Mutating a helical minibinder against a Rhodospirillales phasin

The target was a phasin domain-containing protein from Rhodospirillales. The site was a long, largely hydrophobic surface formed by its helices, with some polar side chains among the methionines, alanines and leucines. The binder, a 91-residue miniprotein, laid two helices along it.

Target sequence: MSDKFGFKPDFDMMKTLGEFRMPALPNMEALAAAQRRNIEALSTANRVALEGAQAVARRHMEIMQNSVTEMTEMMKAFSTADAPQDKASKQAEIAKLTYEKAVGNLQEIADLIQKSNAEALSVLNKRFAEAMDEVKGLVTKG

Starting binder: VFLPALAALAPYPKKMSDYFREKQREIERAQEEVEREEEEDRRRGRDSEERARERAERYEELLYLAYRLNQDRIAFQLKVLRVLRRLVERA

Co-folded model of the target and the binder:
Amino acid sequence: MSDKFGFKPDFDMMKTLGEFRMPALPNMEALAAAQRRNIEALSTANRVALEGAQAVARRHMEIMQNSVTEMTEMMKAFSTADAPQDKASKQAEIAKLTYEKAVGNLQEIADLIQKSNAEALSVLNKRFAEAMDEVKGLVTKG
Amino acid sequence: VFLPALAALAPYPKKMSDYFREKQREIERAQEEVEREEEEDRRRGRDSEERARERAERYEELLYLAYRLNQDRIAFQLKVLRVLRRLVERA
């Protein structure tokens, strides 16, 4: 039974990849170029993931701005209601619409974040798999 | 009861919108800086492994911040929903 308390939590995937680059090598320039391509590919994957996360941010800003505008319009409509009974009925309608909109906003943002996270994982996993294939090719060749 | 309580809370969504906008702009400015430095390095022929690692680490840090901020967006929307539910229940 492994001792979870004694587990080594400091594995670094980037460092681990670097440690696998030690075959018998007649060409150090080719190894260095391959390593730099791997680092740049991982950096590109991170940038793509970052852009996906920023698209969520832009949509959330739009949702928040629209929510403020809609709230203001609802309050204005309530203020112009004339009779006390009309105000009670209008308040109930506004409460229902506000709650339904809040549920919809939460659902949309959660869906967008889930989609962004899935895309980021897909991109990062693909680049990691390609980097591992390159390491295996260097080891088997040399 | 619902509308007066909601009106008293109206500045909070605006304050949170400004907060998210400010934090997002910080990430965008930092990203623009990384991209500008990357282009300058390429122009000057300074394309070493060390410079590539530094850029990768900066993008990773920005990605972490963007993820954290997106989690805060969910937390905020959940809080809005909880407040609204309480106001509806009091009505």

Every structure here was predicted, and every effect reflects a computed assessment of the modelled interface, with nothing measured. Each variant was compared with its parent, the best design up to that point.

The first variant was E49S/R73H, both in the binder's second helix. E49 had rested on target I39, while R73 lay against target A57 and hydrogen-bonded to H60. Computed binding went down sharply. S49 only grazed target R36, and H73 still touched H60 but lost the hydrogen bond and A57. Histidine may have been too short, although this pair could not separate the two mutations.

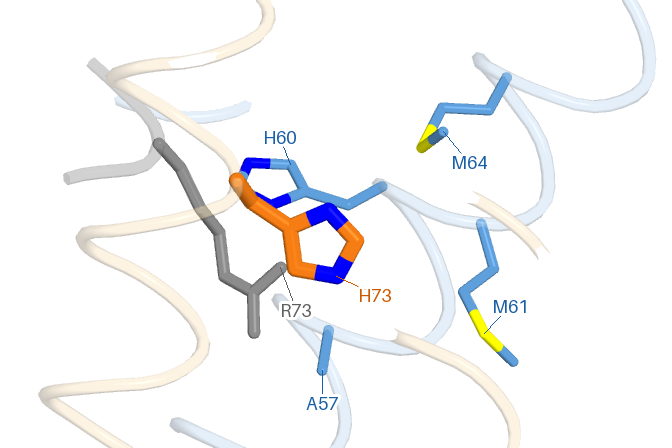
R73H beside target A57, H60, M61 and M64, with the old side chain gray, the new one orange and target residues blue. Each close-up shows one of several predicted models, with close polar atoms joined by dashes; some don't hold up in repeat predictions, and the text doesn't count them.

P13I replaced a first-helix proline that had only brushed target M64. The variant was predicted to bind better and became the parent. I13 packed against target M64, V68 and M71, and binder A10 also reached M71, though binder L3 lost a backbone hydrogen bond to target Q91. The branched side chain probably covered a hydrophobic patch that proline had left underused, and removing a proline may also have suited the helix.

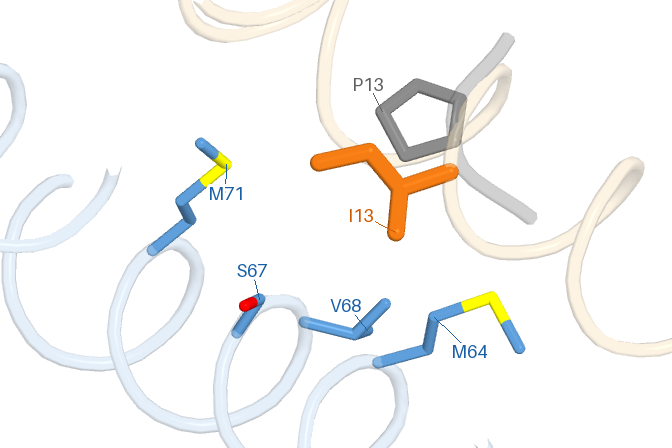
P13I with target M64, S67, V68 and M71.

R21K/E38K changed two first-helix residues: R21, which leaned on target M61, and E38, which formed a salt bridge with target R47. Predicted affinity was essentially unchanged, and the parent stayed. K21 kept the M61 contact, while K38 had no steady partner, suggesting that the salt bridge had contributed little.

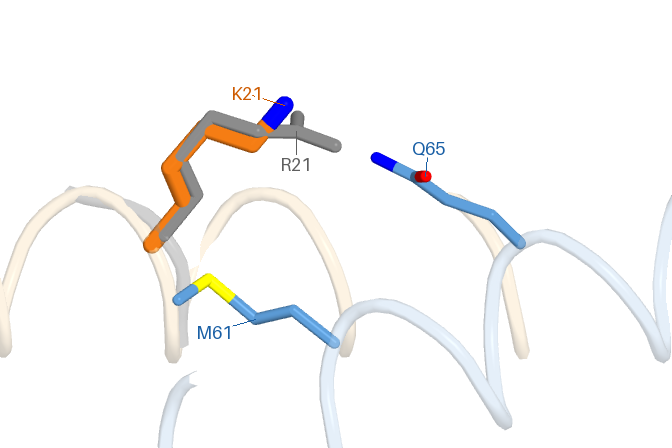
R21K near target M61 and Q65.

A56E/L63A altered the second helix, where A56 sat against target S43 and L63 against N46, A49 and L50. This variant ranked better, and both mutations were carried forward alongside P13I. E56 added a hydrogen bond to S43, A63 touched only N46, and binder E49 left target I39. The new polar contact may have helped, or the smaller alanine may have let the helix settle, but neither mutation was tested alone.

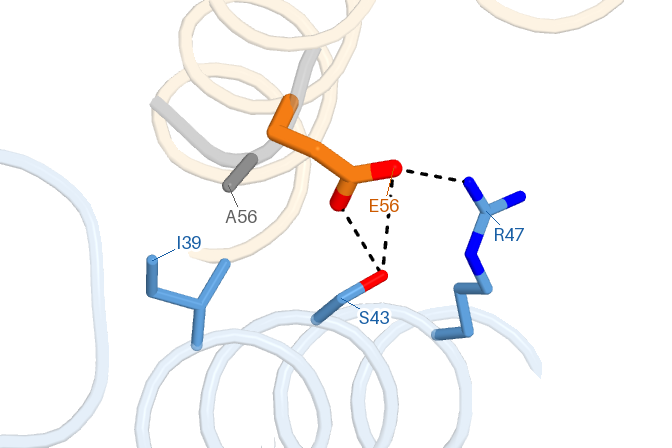
A56E with target I39, S43 and R47.

R21K/Y67F paired the lysine substitution over target M61 with a change to a second-helix tyrosine that barely reached target N117. Computed binding held level, so neither mutation was kept. K21 again lay on M61 and F67 remained at the fringe of N117, so the tyrosine hydroxyl seemed dispensable.

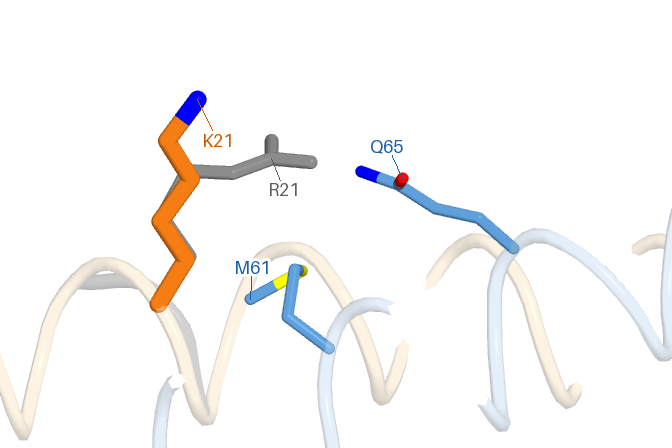
R21K alongside target M61 and Q65.

E38H replaced a glutamate that, in this parent, only skimmed target R47. The variant ranked about the same and was set aside. H38 made no lasting contact, as might be expected at the edge of the site. The hydrogen bond from binder E56 to target S43 also disappeared, without evident cost.

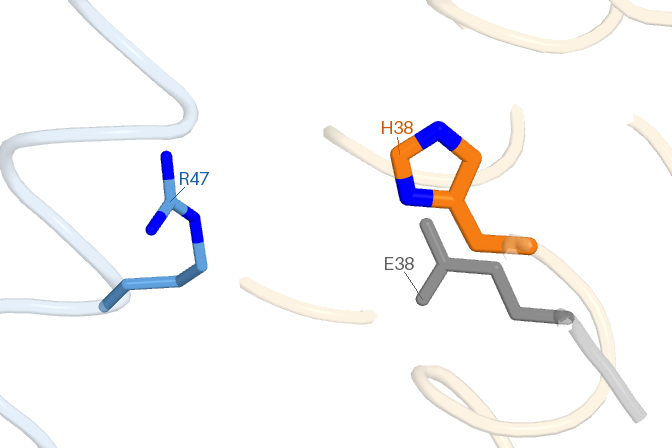
E38H and target R47.

Y64L/L81F involved well-separated parts of the second helix. Y64 had touched K4 in the target's N-terminal loop, and L81 had nestled among target Y99, A102 and V103. Predicted affinity hardly moved, and the parent was retained. L64 lost the loop contact, while F81 kept Y99 and V103 but not A102. That hydrophobic patch apparently had room for an aromatic ring.

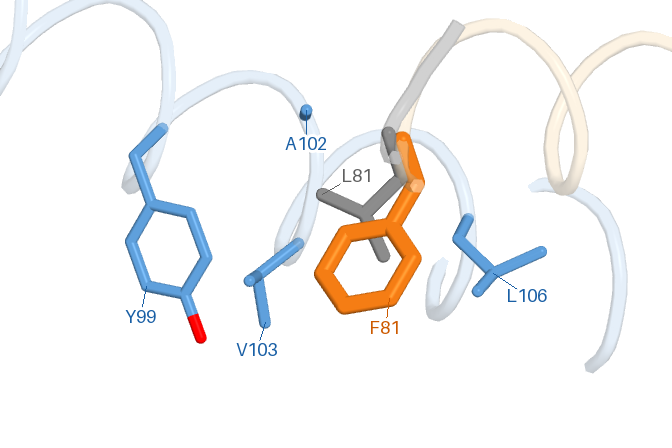
L81F among target Y99, A102, V103 and L106.

E60A trimmed a second-helix glutamate that had rested against target F5. The variant was expected to be neither a stronger nor a weaker binder and was not adopted. A60 merely grazed target N46, another hint that contact with the N-terminal loop mattered little.

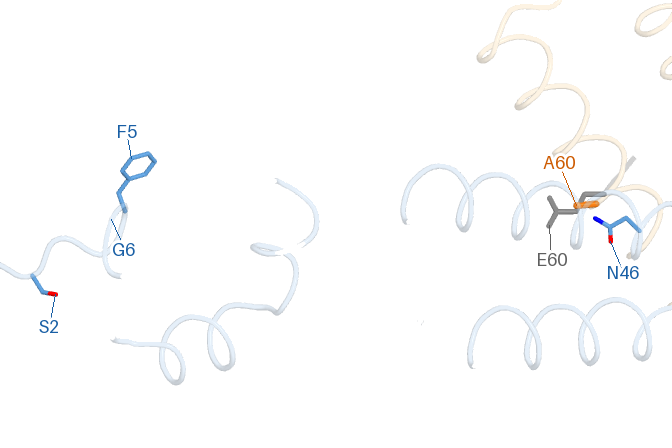
E60A with target S2, F5, G6 and N46.

L3R/E38Q changed the leucine near the binder's N terminus, which packed on target M75 and F78, and the glutamate skimming target R47. Computed binding stayed about level, leaving the parent in place. R3 kept both contacts, presumably through the aliphatic part of its side chain, despite lying near the like charge of target K87. Q38 remained marginal.

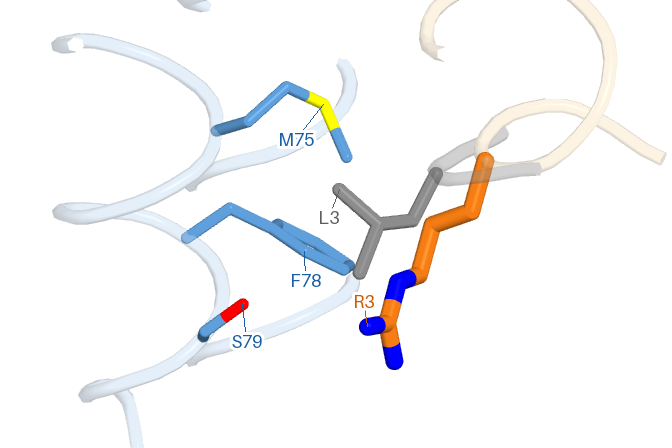
L3R beside target M75, F78 and S79.

E60F/R73E replaced the binder glutamate on target F5 and the arginine spanning target A57 and H60. Predicted affinity decreased greatly. F60 packed on target N46, and E73 still hydrogen-bonded to H60 but no longer covered A57. Binder N70 and I74 lost target I113 and A110, respectively, and new contacts appeared around target Q35 to L42, suggesting that the helix had shifted. Either mutation could have been responsible, but a hydrogen bond to H60 did not by itself preserve the ranking.

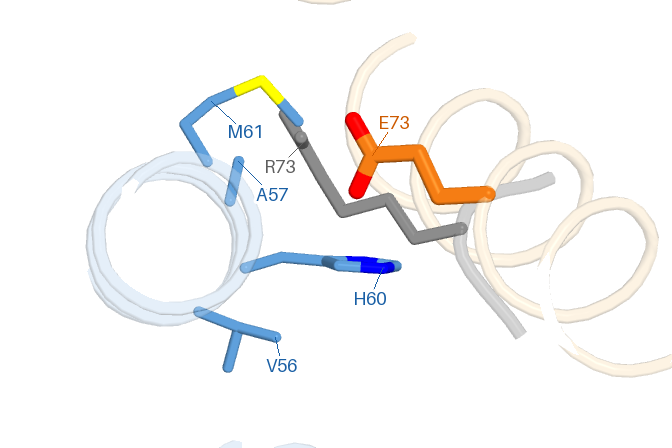
R73E with target V56, A57, H60 and M61.

R21N/L62I changed the binder residues lying on target M61 and L50, respectively. The variant was predicted to bind about as well as the parent, which stood. N21 and I62 each kept the original partner, so these contacts did not seem to demand a particular shape or, at position 21, a charge.

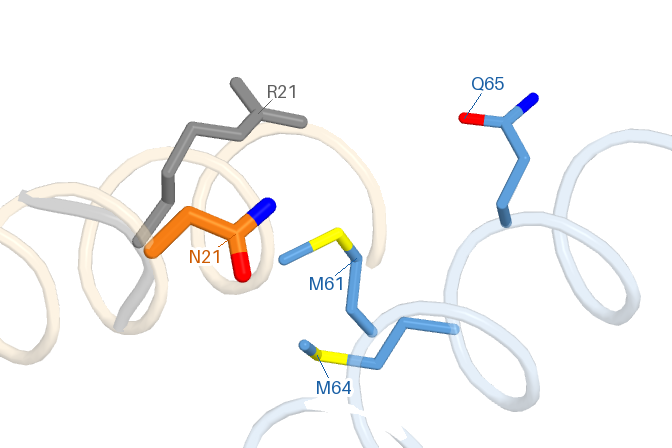
R21N near target M61, M64 and Q65.

L6I/A91G altered a first-helix leucine against target M71 and M75, and the binder's terminal alanine against target A92. The ranking scarcely changed, and neither was carried forward. I6 held both methionines, whose flexible side chains could probably adapt to either isomer, while G91 all but lost A92.

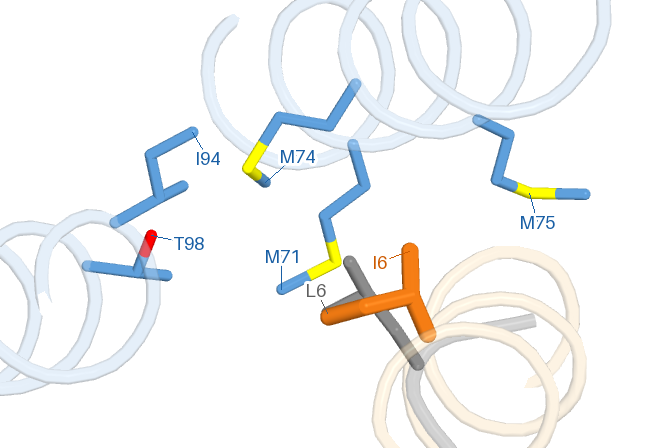
L6I with target M71, M74, M75, I94 and T98.

R73Y was a single mutation of the arginine that lay on target A57 and hydrogen-bonded to H60. The variant was expected to be a weaker binder. Y73 packed on target H60 and M64, giving up A57 and the hydrogen bond, while binder F20 lost H60 and binder N70 lost target I113. The rigid ring probably could not reproduce the arginine's fit and disturbed its neighbours.

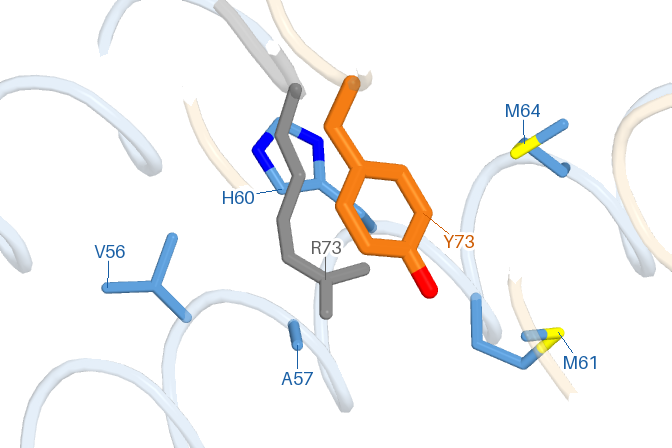
R73Y among target V56, A57, H60, M61 and M64.

E61L/L62D changed adjacent second-helix residues, of which E61 had no steady target contact and L62 lay on target L50. Computed binding was much as before, and the parent was kept. L61 also found no partner, and D62 still touched L50. The contacts did not explain why a charge was tolerated beside that leucine.

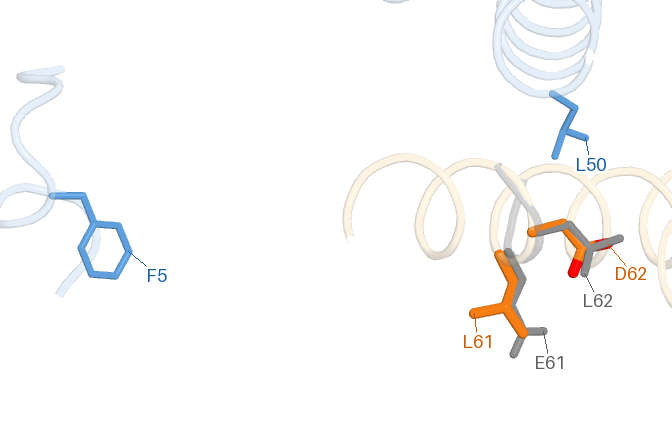
E61L/L62D with target F5 and L50.

R73Q put a shorter, neutral side chain in place of the arginine at target A57 and H60. Computed binding went down. Q73 packed on both residues but made no hydrogen bond to H60, and new backbone hydrogen bonds from binder Q24 and N70 to target Q54 and A53 did not compensate. Of the residues tried here, only arginine combined A57 packing with the H60 hydrogen bond, which may explain the preference for it.

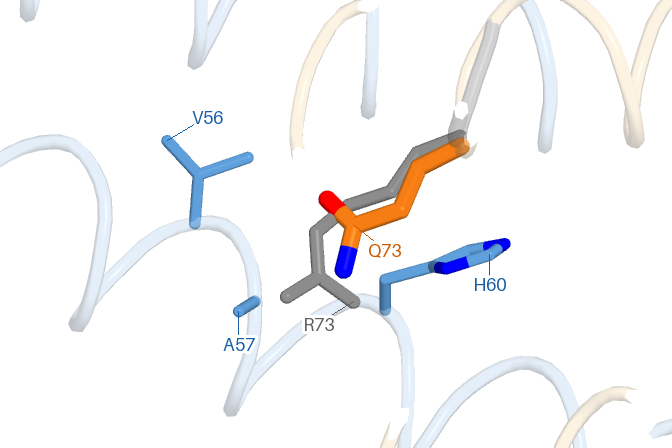
R73Q beside target V56, A57 and H60.

E38W/Y64Q replaced the binder residues that skimmed target R47 and packed on target K4. Predicted affinity showed no real change, so the parent remained. Neither W38 nor Q64 found a steady partner, consistent with both positions being peripheral.

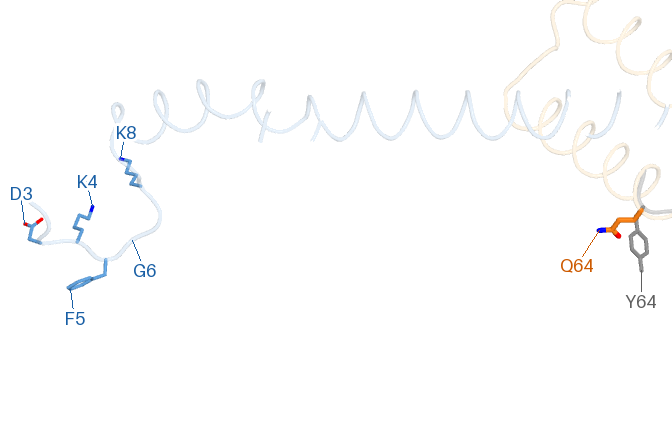
Y64Q near target D3, K4, F5, G6 and K8.

The best design overall was P13I/A56E/L63A, which was predicted to bind better than the starting design and had a confidently modelled interface.

Final binder: VFLPALAALAPYIKKMSDYFREKQREIERAQEEVEREEEEDRRRGRDSEERAREREERYEELAYLAYRLNQDRIAFQLKVLRVLRRLVERA

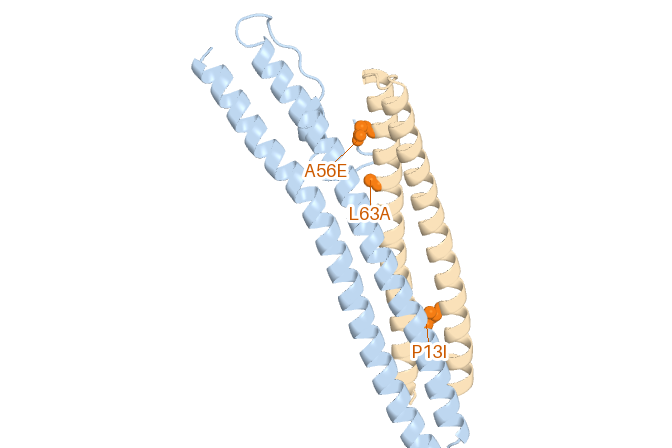
The final complex, with the target pale blue, the binder pale orange and side chains that differ from the start as orange spheres.

The predictions favored a long hydrophobic contact with a specific polar anchor. On the first helix, that meant isoleucine rather than proline at binder position 13, against target M64, V68 and M71, with aliphatic packing from positions 3 and 6 over target M71, M75 and F78. On the second, it meant arginine at 73, across target A57 and H60, and glutamate at 56 together with alanine at 63, near target S43 and N46. Position 81 accepted leucine or phenylalanine against target Y99 and V103. Binder F20 and F76 on target H60 and M64, and I74 and L78 on target L106, also carried the modelled interface but were never mutated.

The predictions argued most clearly against replacing R73, since every variant that did so ranked worse. The substitutions tried at binder positions 21, 38, 62 and 64 offered no computed gain, and contacts with the target's N-terminal loop appeared expendable.